# A nanobody against a phage ABA sandwich domain

The target is a phage ABA sandwich domain-containing protein from Paenibacillaceae, possibly just one domain of it. The site is a mostly polar surface formed by helices near the two ends of the chain. The binder is a 113-residue nanobody, numbered sequentially rather than by an antibody scheme.

Target: MLLYIDMQCLARLNQAGFIKPCQGGGPSPYDFYDYNGNEWSLGGQLTNESTVLAPQEVYKQGTRLPTITDLMNWLEIEGFVFSITYNGNGYRVIAQDESGKKYKGKGGTLPYALTSIIEKLLLNRKA

Starting nanobody: QVQLQESGGGLVQPGGSLRLSCAASGTTLEGHLTGWYRQAPGKERELVASIFDRYFINYAESVEGRFTISRDNVKNTLYLQMNSLKPEDTAMYYCRDLKTKSWGQGTQVTVSS

Structure prediction before any mutation:
């Protein structure tokens, strides 16, 4: 199971208005990044690309990929009550807003399900 | 610059079908999160369907199974096929491009006998 979302999920969330909750600091060496189409972590490249880069180049020039933790923190900070269920074939996230209305997101992986619910919540936000 | 032009609304009987179109100019919709919203009199505007690509499509629960969103990237046009229409589907329908934060002017759909 991936611990972070891919660039396609990030593009969807960004276009829907996603803003990662403030953490007070710059990029962390424990975060995941896309740099030149490859995924990176503290230990180097996560793909089969053979190039090794200095961590500071990745932090300065790469695109940070939100983690599962970042997505769950967004739900919490935005004030949603939510539950996550795995049924053996996929994940379902139920989120409830302050009015009591419930929304459902689904995905074959937890990052996809969290992306789905956050996208839906953002798309249903009042202007 | 960016313009979204809806068409295809009208009056239809319950159980009927309509196909809405939203032609875009001043931007290219490929790679954009786009969707349809609707607003009935006295109600808030609500999401009907959204599409990022063929793999990432969402529907409101009230329309799932009856409506189909699609996008023709060559014609730069977003579609909403509405089948099995019900009186509660009566609303002004709006096209939206979330990348450019643009709305269309709306097209009226009225379902009544």
């Amino acid at each position: 199971m991936l611990l972070y979302i891919d660039m396609q999920c990030l593009a969807r969330l960004n276009q829907a208005g996603f803003i990662k909750p403030c953490q007070g600091g710059g990029p962390s060496p424990y975060d995941f990044y896309d740099y030149n189409g490859n995924e990176w972590s503290l230990g180097g490249q996560l793909t089969n690309e053979s190039t090794v880069l200095a961590p500071q180049e990745v932090y300065k020039q790469g695109t940070r990929l939100p983690t599962i933790t970042d997505l769950m923190n967004w739900l919490e900070i935005e004030g949603f009550v939510f539950s996550i269920t795995y049924n053996g074939n996929g994940y379902r996230v139920i989120a409830q807003d302050e009015s009591g209305k419930k929304y459902k997101g689904k995905g074959g992986t937890l990052p996809y399900a969290l992306t789905s619910i956050i996208e839906k919540l953002l798309l249903n936000r009042k202007a | 610059q960016v313009q979204l032009q809806e068409s295809g609304g009208g009056l239809v009987q319950p159980g009927g079908s309509l196909r809405l179109s939203c032609a875009a100019s001043g931007t290219t919709l490929e790679g954009h999160l786009t969707g349809w919203y609707r607003q009935a009199p006295g109600k808030e505007r609500e999401l009907v369907a959204s599409i990022f690509d063929r793999y990432f499509i969402n529907y409101a629960e009230s329309v799932e199974g009856r409506f189909t969103i699609s996008r023709d990237n060559v014609k730069n046009t977003l579609y909403l096929q509405m089948n099995s229409l019900k009186p509660e589907d009566t609303a002004m329908y709006y096209c939206r491009d979330l990348k450019t934060k643009s709305w269309g002017q709306g097209t009226q759909v009225t379902v009544s006998s």

Every structure and binding change here is computed by a model, and none is measured.

At the start, the binder's CDR1 hydrogen bonds to target Q15, and two CDR2 phenylalanines lie against target Q8 and R12. Three binder leucines, L33, L47 and L98, gather around target L123. All edits are to the binder, each made on the running best, which is initially the starting design.

## Around the target's Q15, L123 and R12

Round 1 combines H32M, S50N and K99N. H32 grazes target Q15, K99 rests against it, and S50 brushes target L123. Checked in silico, the trio looks like a large downgrade. The model cannot place the variant reliably, and any of the edits could be responsible.

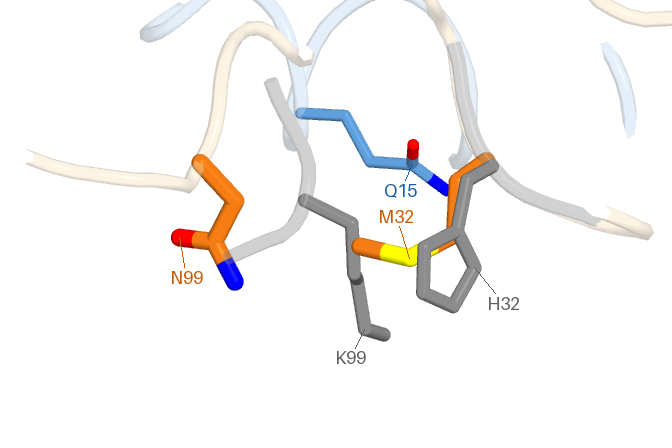
K99N and H32M near target Q15, laid onto the earlier pose, with old side chains gray, new ones orange and target residues blue. Only one of the repeated predictions is pictured each time, with dashes for its possible hydrogen bonds; a bond that most other predictions lack is treated as absent in the text.

Round 2 takes S50N alone, at that light CDR2 contact with target L123. With this edit on the binder, predicted binding is far down against the running best. Again no dependable pose emerges, so S50N could account for round 1 by itself. A larger polar group may be hard to satisfy beside the leucine.

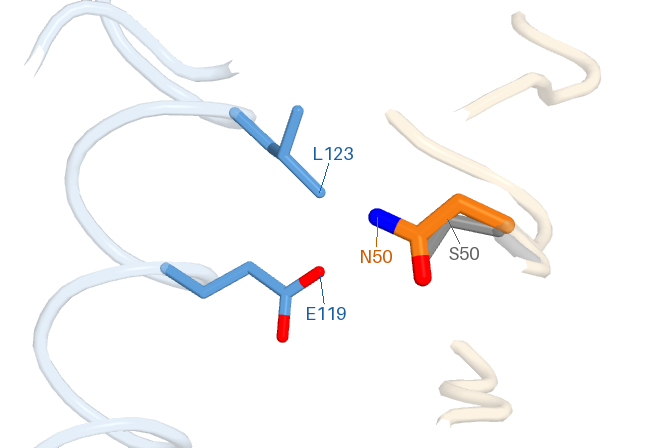
S50N laid onto the earlier pose, with target E119 and L123.

Round 3 is F52I, replacing the ring that covers target Q8, A11 and R12. On this prediction, it would make binding much weaker. The docking becomes uncertain; a branched side chain probably cannot spread over this stretch of helix as a flat ring does.

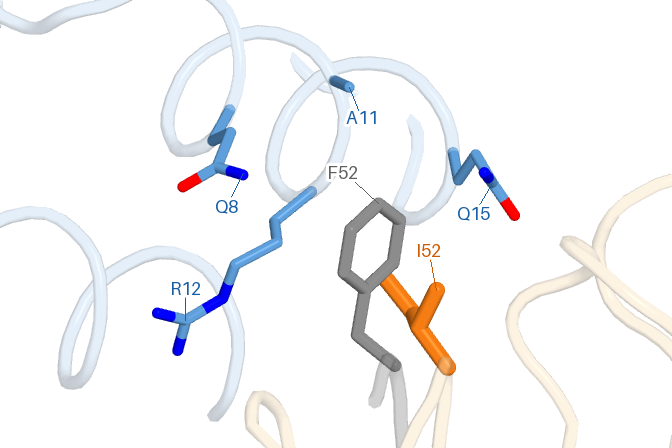
F52I with target Q8, A11, R12 and Q15.

## CDR1 and CDR3

Round 4 is G31Q, where the glycine's backbone hydrogen bonds to target Q15. In the model, the variant seems to bind about as strongly as the running best, and it is not kept. The backbone bond survives, and binder N58 now touches target K120. The glutamine adds no contact of its own, which likely explains the tie.

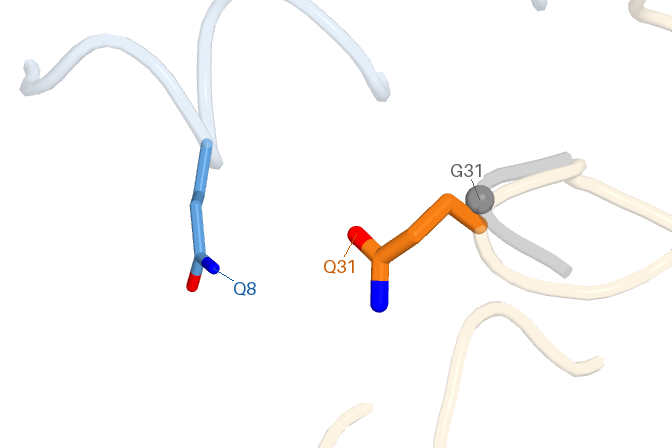
G31Q with target Q8.

Round 5 is K101E, at a CDR3 lysine with no lasting target contact. With K101E, predicted affinity rises, and this becomes the running best. The glutamate makes no lasting contact either. Binder N58 meets target K120, but it did so in round 4 without benefit, so contacts do not explain the gain. Less positive charge may suit a target surface rich in lysine.

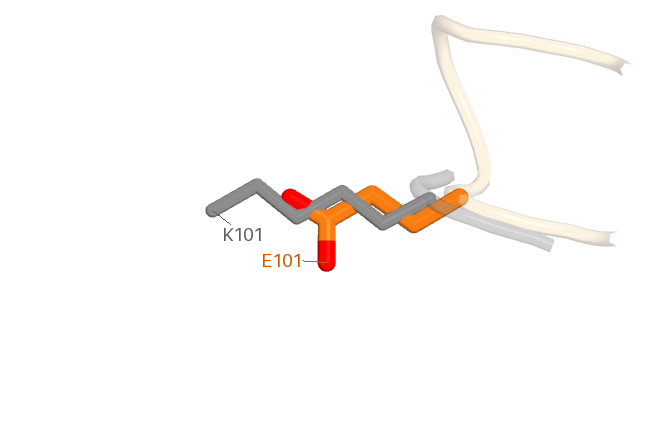
K101E, with no target residue close enough to draw.

Round 6 brings G31V, L33M and F56L. G31 and L33 bond to target Q15 through their backbones, L33 also lies against target Q15, A16, E119 and L123, and F56 leans on target R12. Together the edits are predicted to hurt binding badly. Both backbone bonds persist, M33 trades target A16 for R12, and L56 touches target Q8 and R12. New hydrogen bonds even join binder L47 to target N124 and binder S50 to target E119, so the contacts leave the loss unexplained.

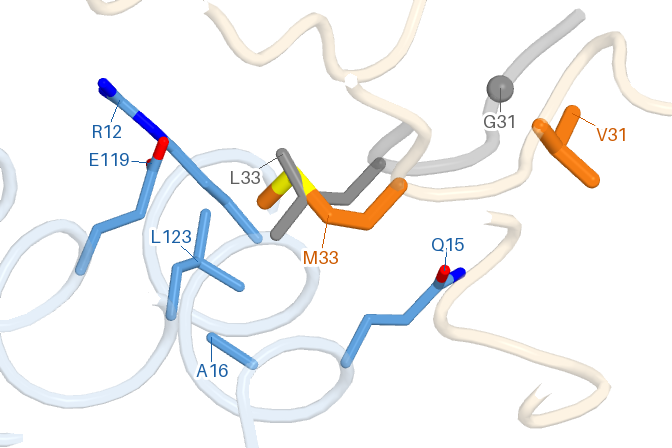
L33M and G31V with target R12, Q15, A16, E119 and L123.

Round 7 combines L33N, Y59H and K99A. L33 bridges the target's helices, Y59 skims target K120, and K99 lies on target Q15. The computed result looks like a severe downgrade. No reliable complex is predicted. A polar amide in the leucine's snug position is a plausible cause, though it is not isolated.

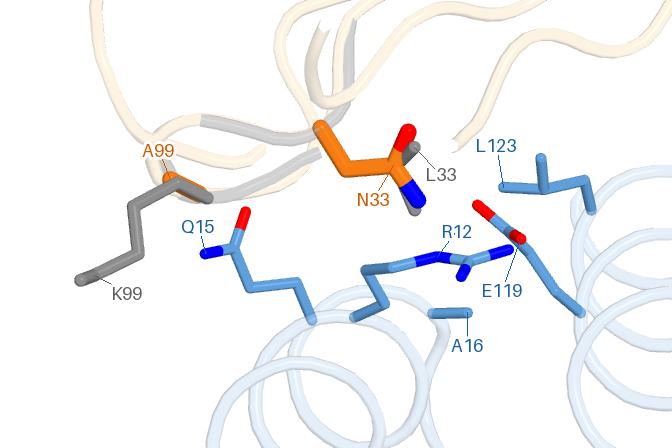
L33N and K99A laid onto the earlier pose, with target R12, Q15, A16, E119 and L123.

## Where the loops meet both helices

Round 8 makes S50A, F56L and L98R. S50 sits at the edge of target L123, F56 against target R12, and L98 against target Q15 and L123. Modelled binding is sharply down on the running best. The binder finds no settled position. Arginine would bring charge into the leucine cluster and near target K126, but the other edits may matter too.

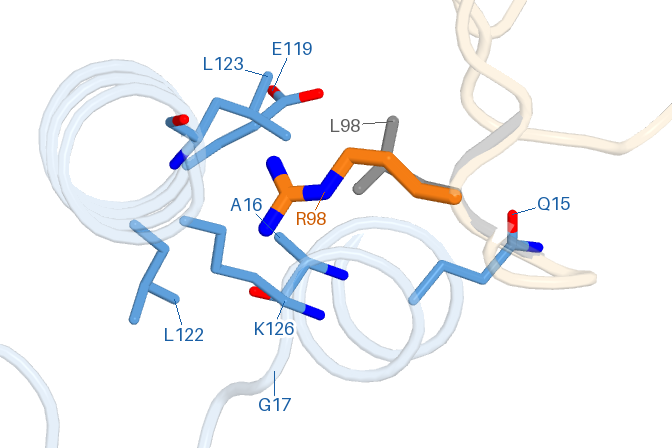
L98R laid onto the earlier pose, with nearby target residues including Q15, L123 and K126.

Round 9 makes S50V, F56K and N58S. Alongside S50 at target L123 and F56 at target R12, N58 hydrogen bonds to target E119 and rests on K120. On this prediction, binding would be far weaker. With no trustworthy pose, I can only suspect that lysine repels target R12, or that serine falls short of target E119.

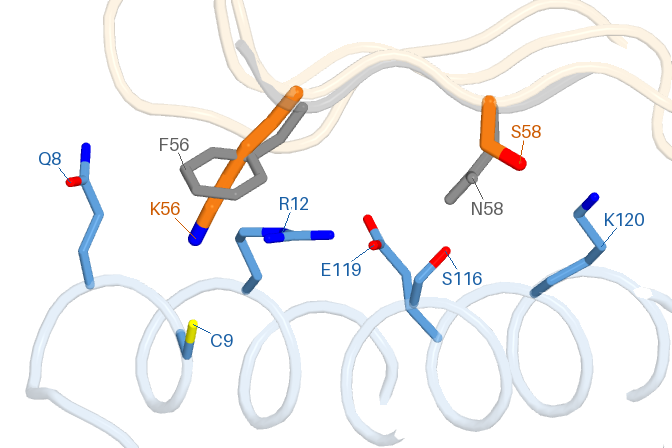
F56K and N58S laid onto the earlier pose, with target residues including R12, E119 and K120.

Round 10 combines L33M, D53E and L98V. Both leucines touch target Q15 and L123, and D53 hydrogen bonds to target Q8. The variant appears, by computation, to bind about as strongly as the running best, which stays. M33 keeps the leucine's contacts and adds target R12, E53 lets go of target Q8, and V98 retains only target L123. Elsewhere, gains include a salt bridge from binder E46 to the target's K101. Gains and losses may cancel, and methionine at 33 seems tolerable in this company.

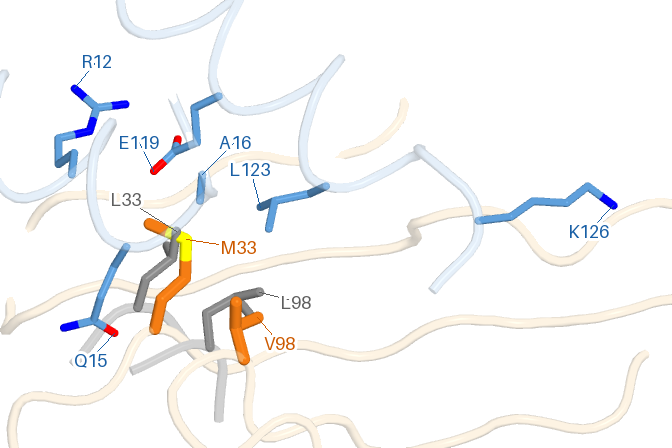
L33M and L98V with target R12, Q15, A16, E119, L123 and K126.

Round 11 is F52R, at the ring now lying on target Q8 and R12. Predicted affinity falls steeply. The model cannot settle on a pose. Arginine would face another arginine, and since isoleucine also fared badly, the uncharged flat ring is probably what counts.

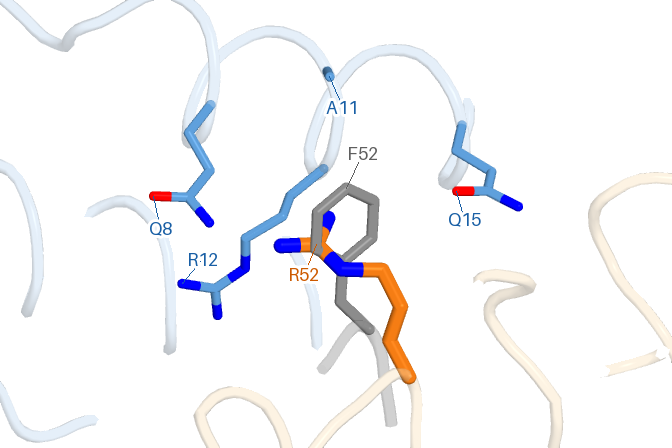
F52R with target Q8, A11, R12 and Q15.

Round 12 brings us to N58W, at the asparagine that bonds to target E119 and touches K120. It is predicted to hurt binding greatly. The placement is unreliable; tryptophan is likely too bulky and unable to reproduce the amide's hydrogen bonding.

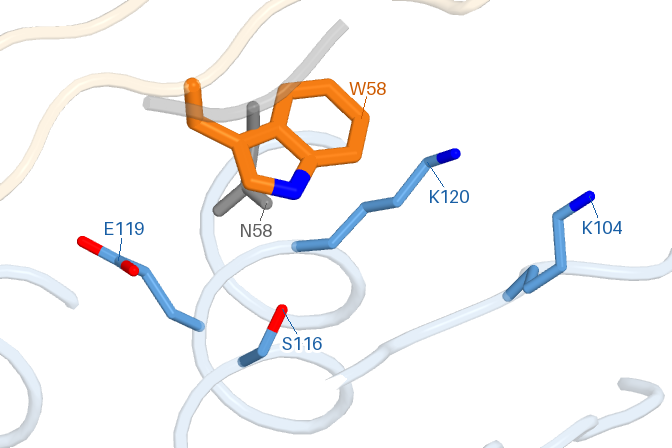
N58W with target K104, S116, E119 and K120.

Round 13 is L33G, removing the side chain that spans target Q15, A16, E119 and L123. In silico, this looks like a major downgrade. No convincing pose remains. Glycine could still offer the backbone bond, so I infer that the hydrophobic filling between the helices matters.

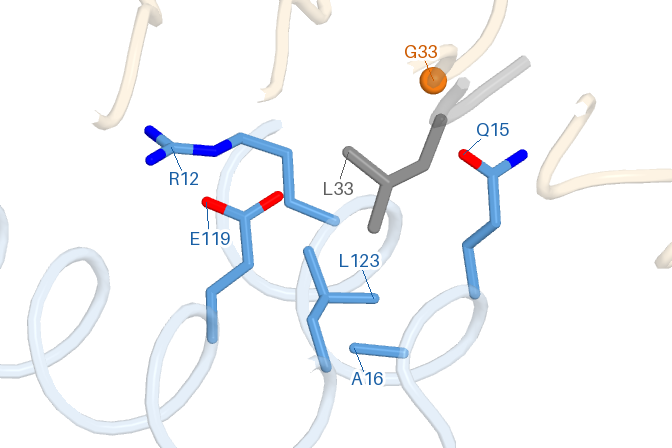
L33G with target R12, Q15, A16, E119 and L123.

## The CDR2 face

Round 14 is S50F, at the serine that just reaches target L123. Predicted binding is flat against the running best, and the edit is not kept. The ring lies across target E119, K120 and L123, and binder N58 swaps its packing against target K120 for a hydrogen bond. Binder E61 and E64 engage target K104 and K106, respectively. The added contact may only repay the cost of accommodating the ring.

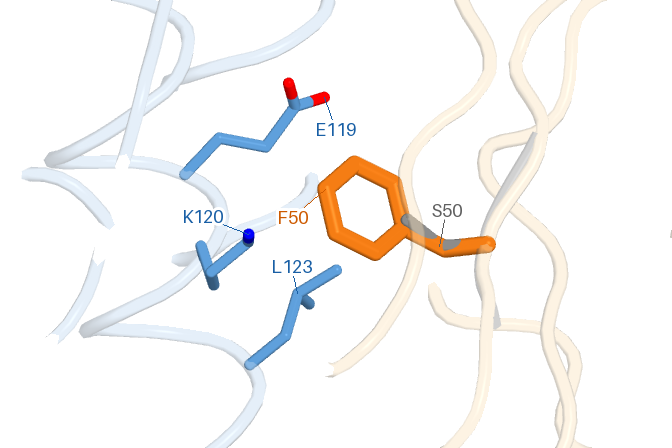
S50F with target E119, K120 and L123.

Round 15 puts S50I at that same glancing contact with target L123. The model expects much weaker binding. Isoleucine does sit against target L123, but misses the ring's other partners. Since phenylalanine is tolerated, shape seems more important than size, and branching near the backbone may fit poorly.

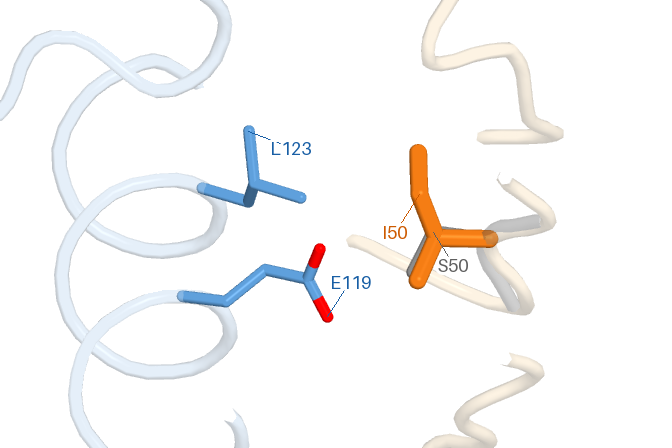
S50I with target E119 and L123.

Round 16 combines G31I, F56Q and R96Y. G31 bonds to target Q15, F56 covers target R12, and R96 bonds to the backbone of target K126 despite their like charges. The variant is predicted to bind far less strongly than the running best. Its docking is uncertain. Losing the ring or the arginine's hydrogen bond could be the cause, as could crowding at 31.

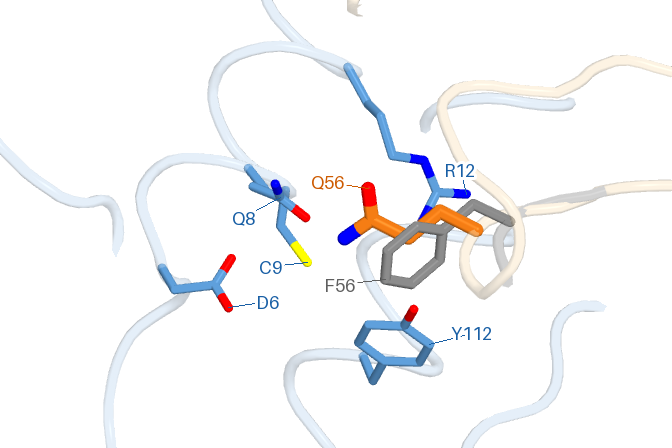
F56Q with target D6, Q8, C9, R12 and Y112.

Round 17 is Y55G, at a CDR2 tyrosine with no persistent target contact. With Y55G, computed affinity rises, and the edit is carried forward. The glycine makes no steady contact itself, but binder L47 gains packing against target K120 and a backbone bond to N124, while binder S50 bonds to target E119. Glycine may relax the CDR2 turn and let its neighbors seat better.

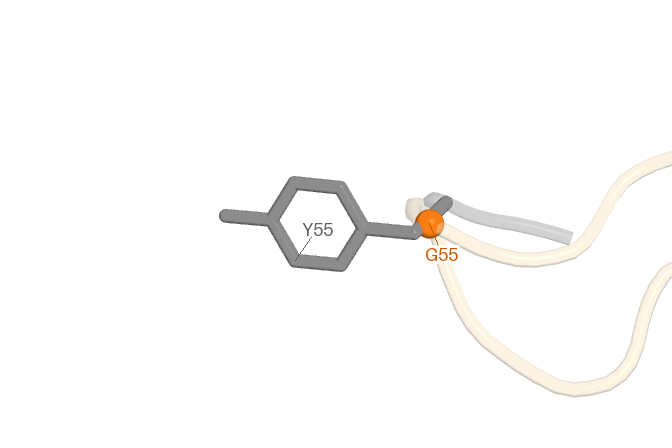
Y55G, with no target residue near enough to show.

Round 18 combines D53N, R54E and Y59P. D53 hydrogen bonds to target Q8, R54 has no stable partner, and the backbone of Y59 bonds to target K120. These edits are predicted to help binding, and they enter the running best. N53 only grazes target Q8, E54 remains unpaired, and P59 keeps the backbone bond. Binder E64 gains a salt bridge to target K104, while binder N58 loses a hydrogen bond to target S116. Reduced positive charge or a stiffer backbone could contribute, but no edit can be credited alone.

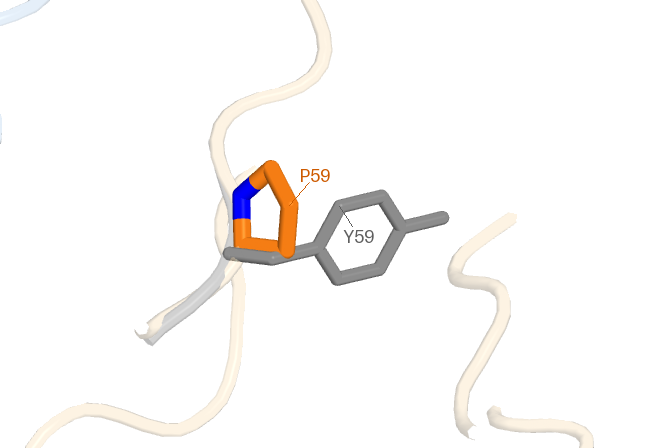
Y59P, with no target residue within drawing range.

## The assembled interface

The best design overall carries D53N, R54E, Y55G, Y59P and K101E. It is predicted to bind far better than the start, with a confidently modelled interface.

Its sequence: QVQLQESGGGLVQPGGSLRLSCAASGTTLEGHLTGWYRQAPGKERELVASIFNEGFINPAESVEGRFTISRDNVKNTLYLQMNSLKPEDTAMYYCRDLKTESWGQGTQVTVSS

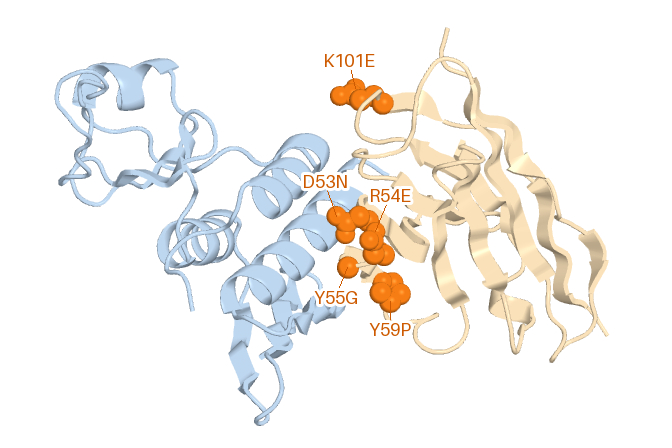
The final complex, target pale blue and binder pale orange, with side chains that differ from the start as orange spheres.

## What this target wants

The predictions favor a hydrophobic cluster around target L123, supplied by binder L33, Y37, L47 and L98, with backbone bonds from binder 31 and 33 to target Q15. Position 33 appears to need a sizeable nonpolar side chain. Over target R12, they favor phenylalanine at binder 52, and probably at 56, although 56 was only changed in combinations.

Toward target E119, they favor the small hydrogen-bonding side chains of binder S50 and N58, with phenylalanine an even trade at 50. Binder E61 and E64 supply acidic partners for target K104, K106 and K120.

They disfavor glycine at binder 33, asparagine or isoleucine at 50, isoleucine or arginine at 52, and tryptophan at 58. The predicted gains come from around the core contacts, through edits that lower positive charge or probably adjust the CDR2 backbone.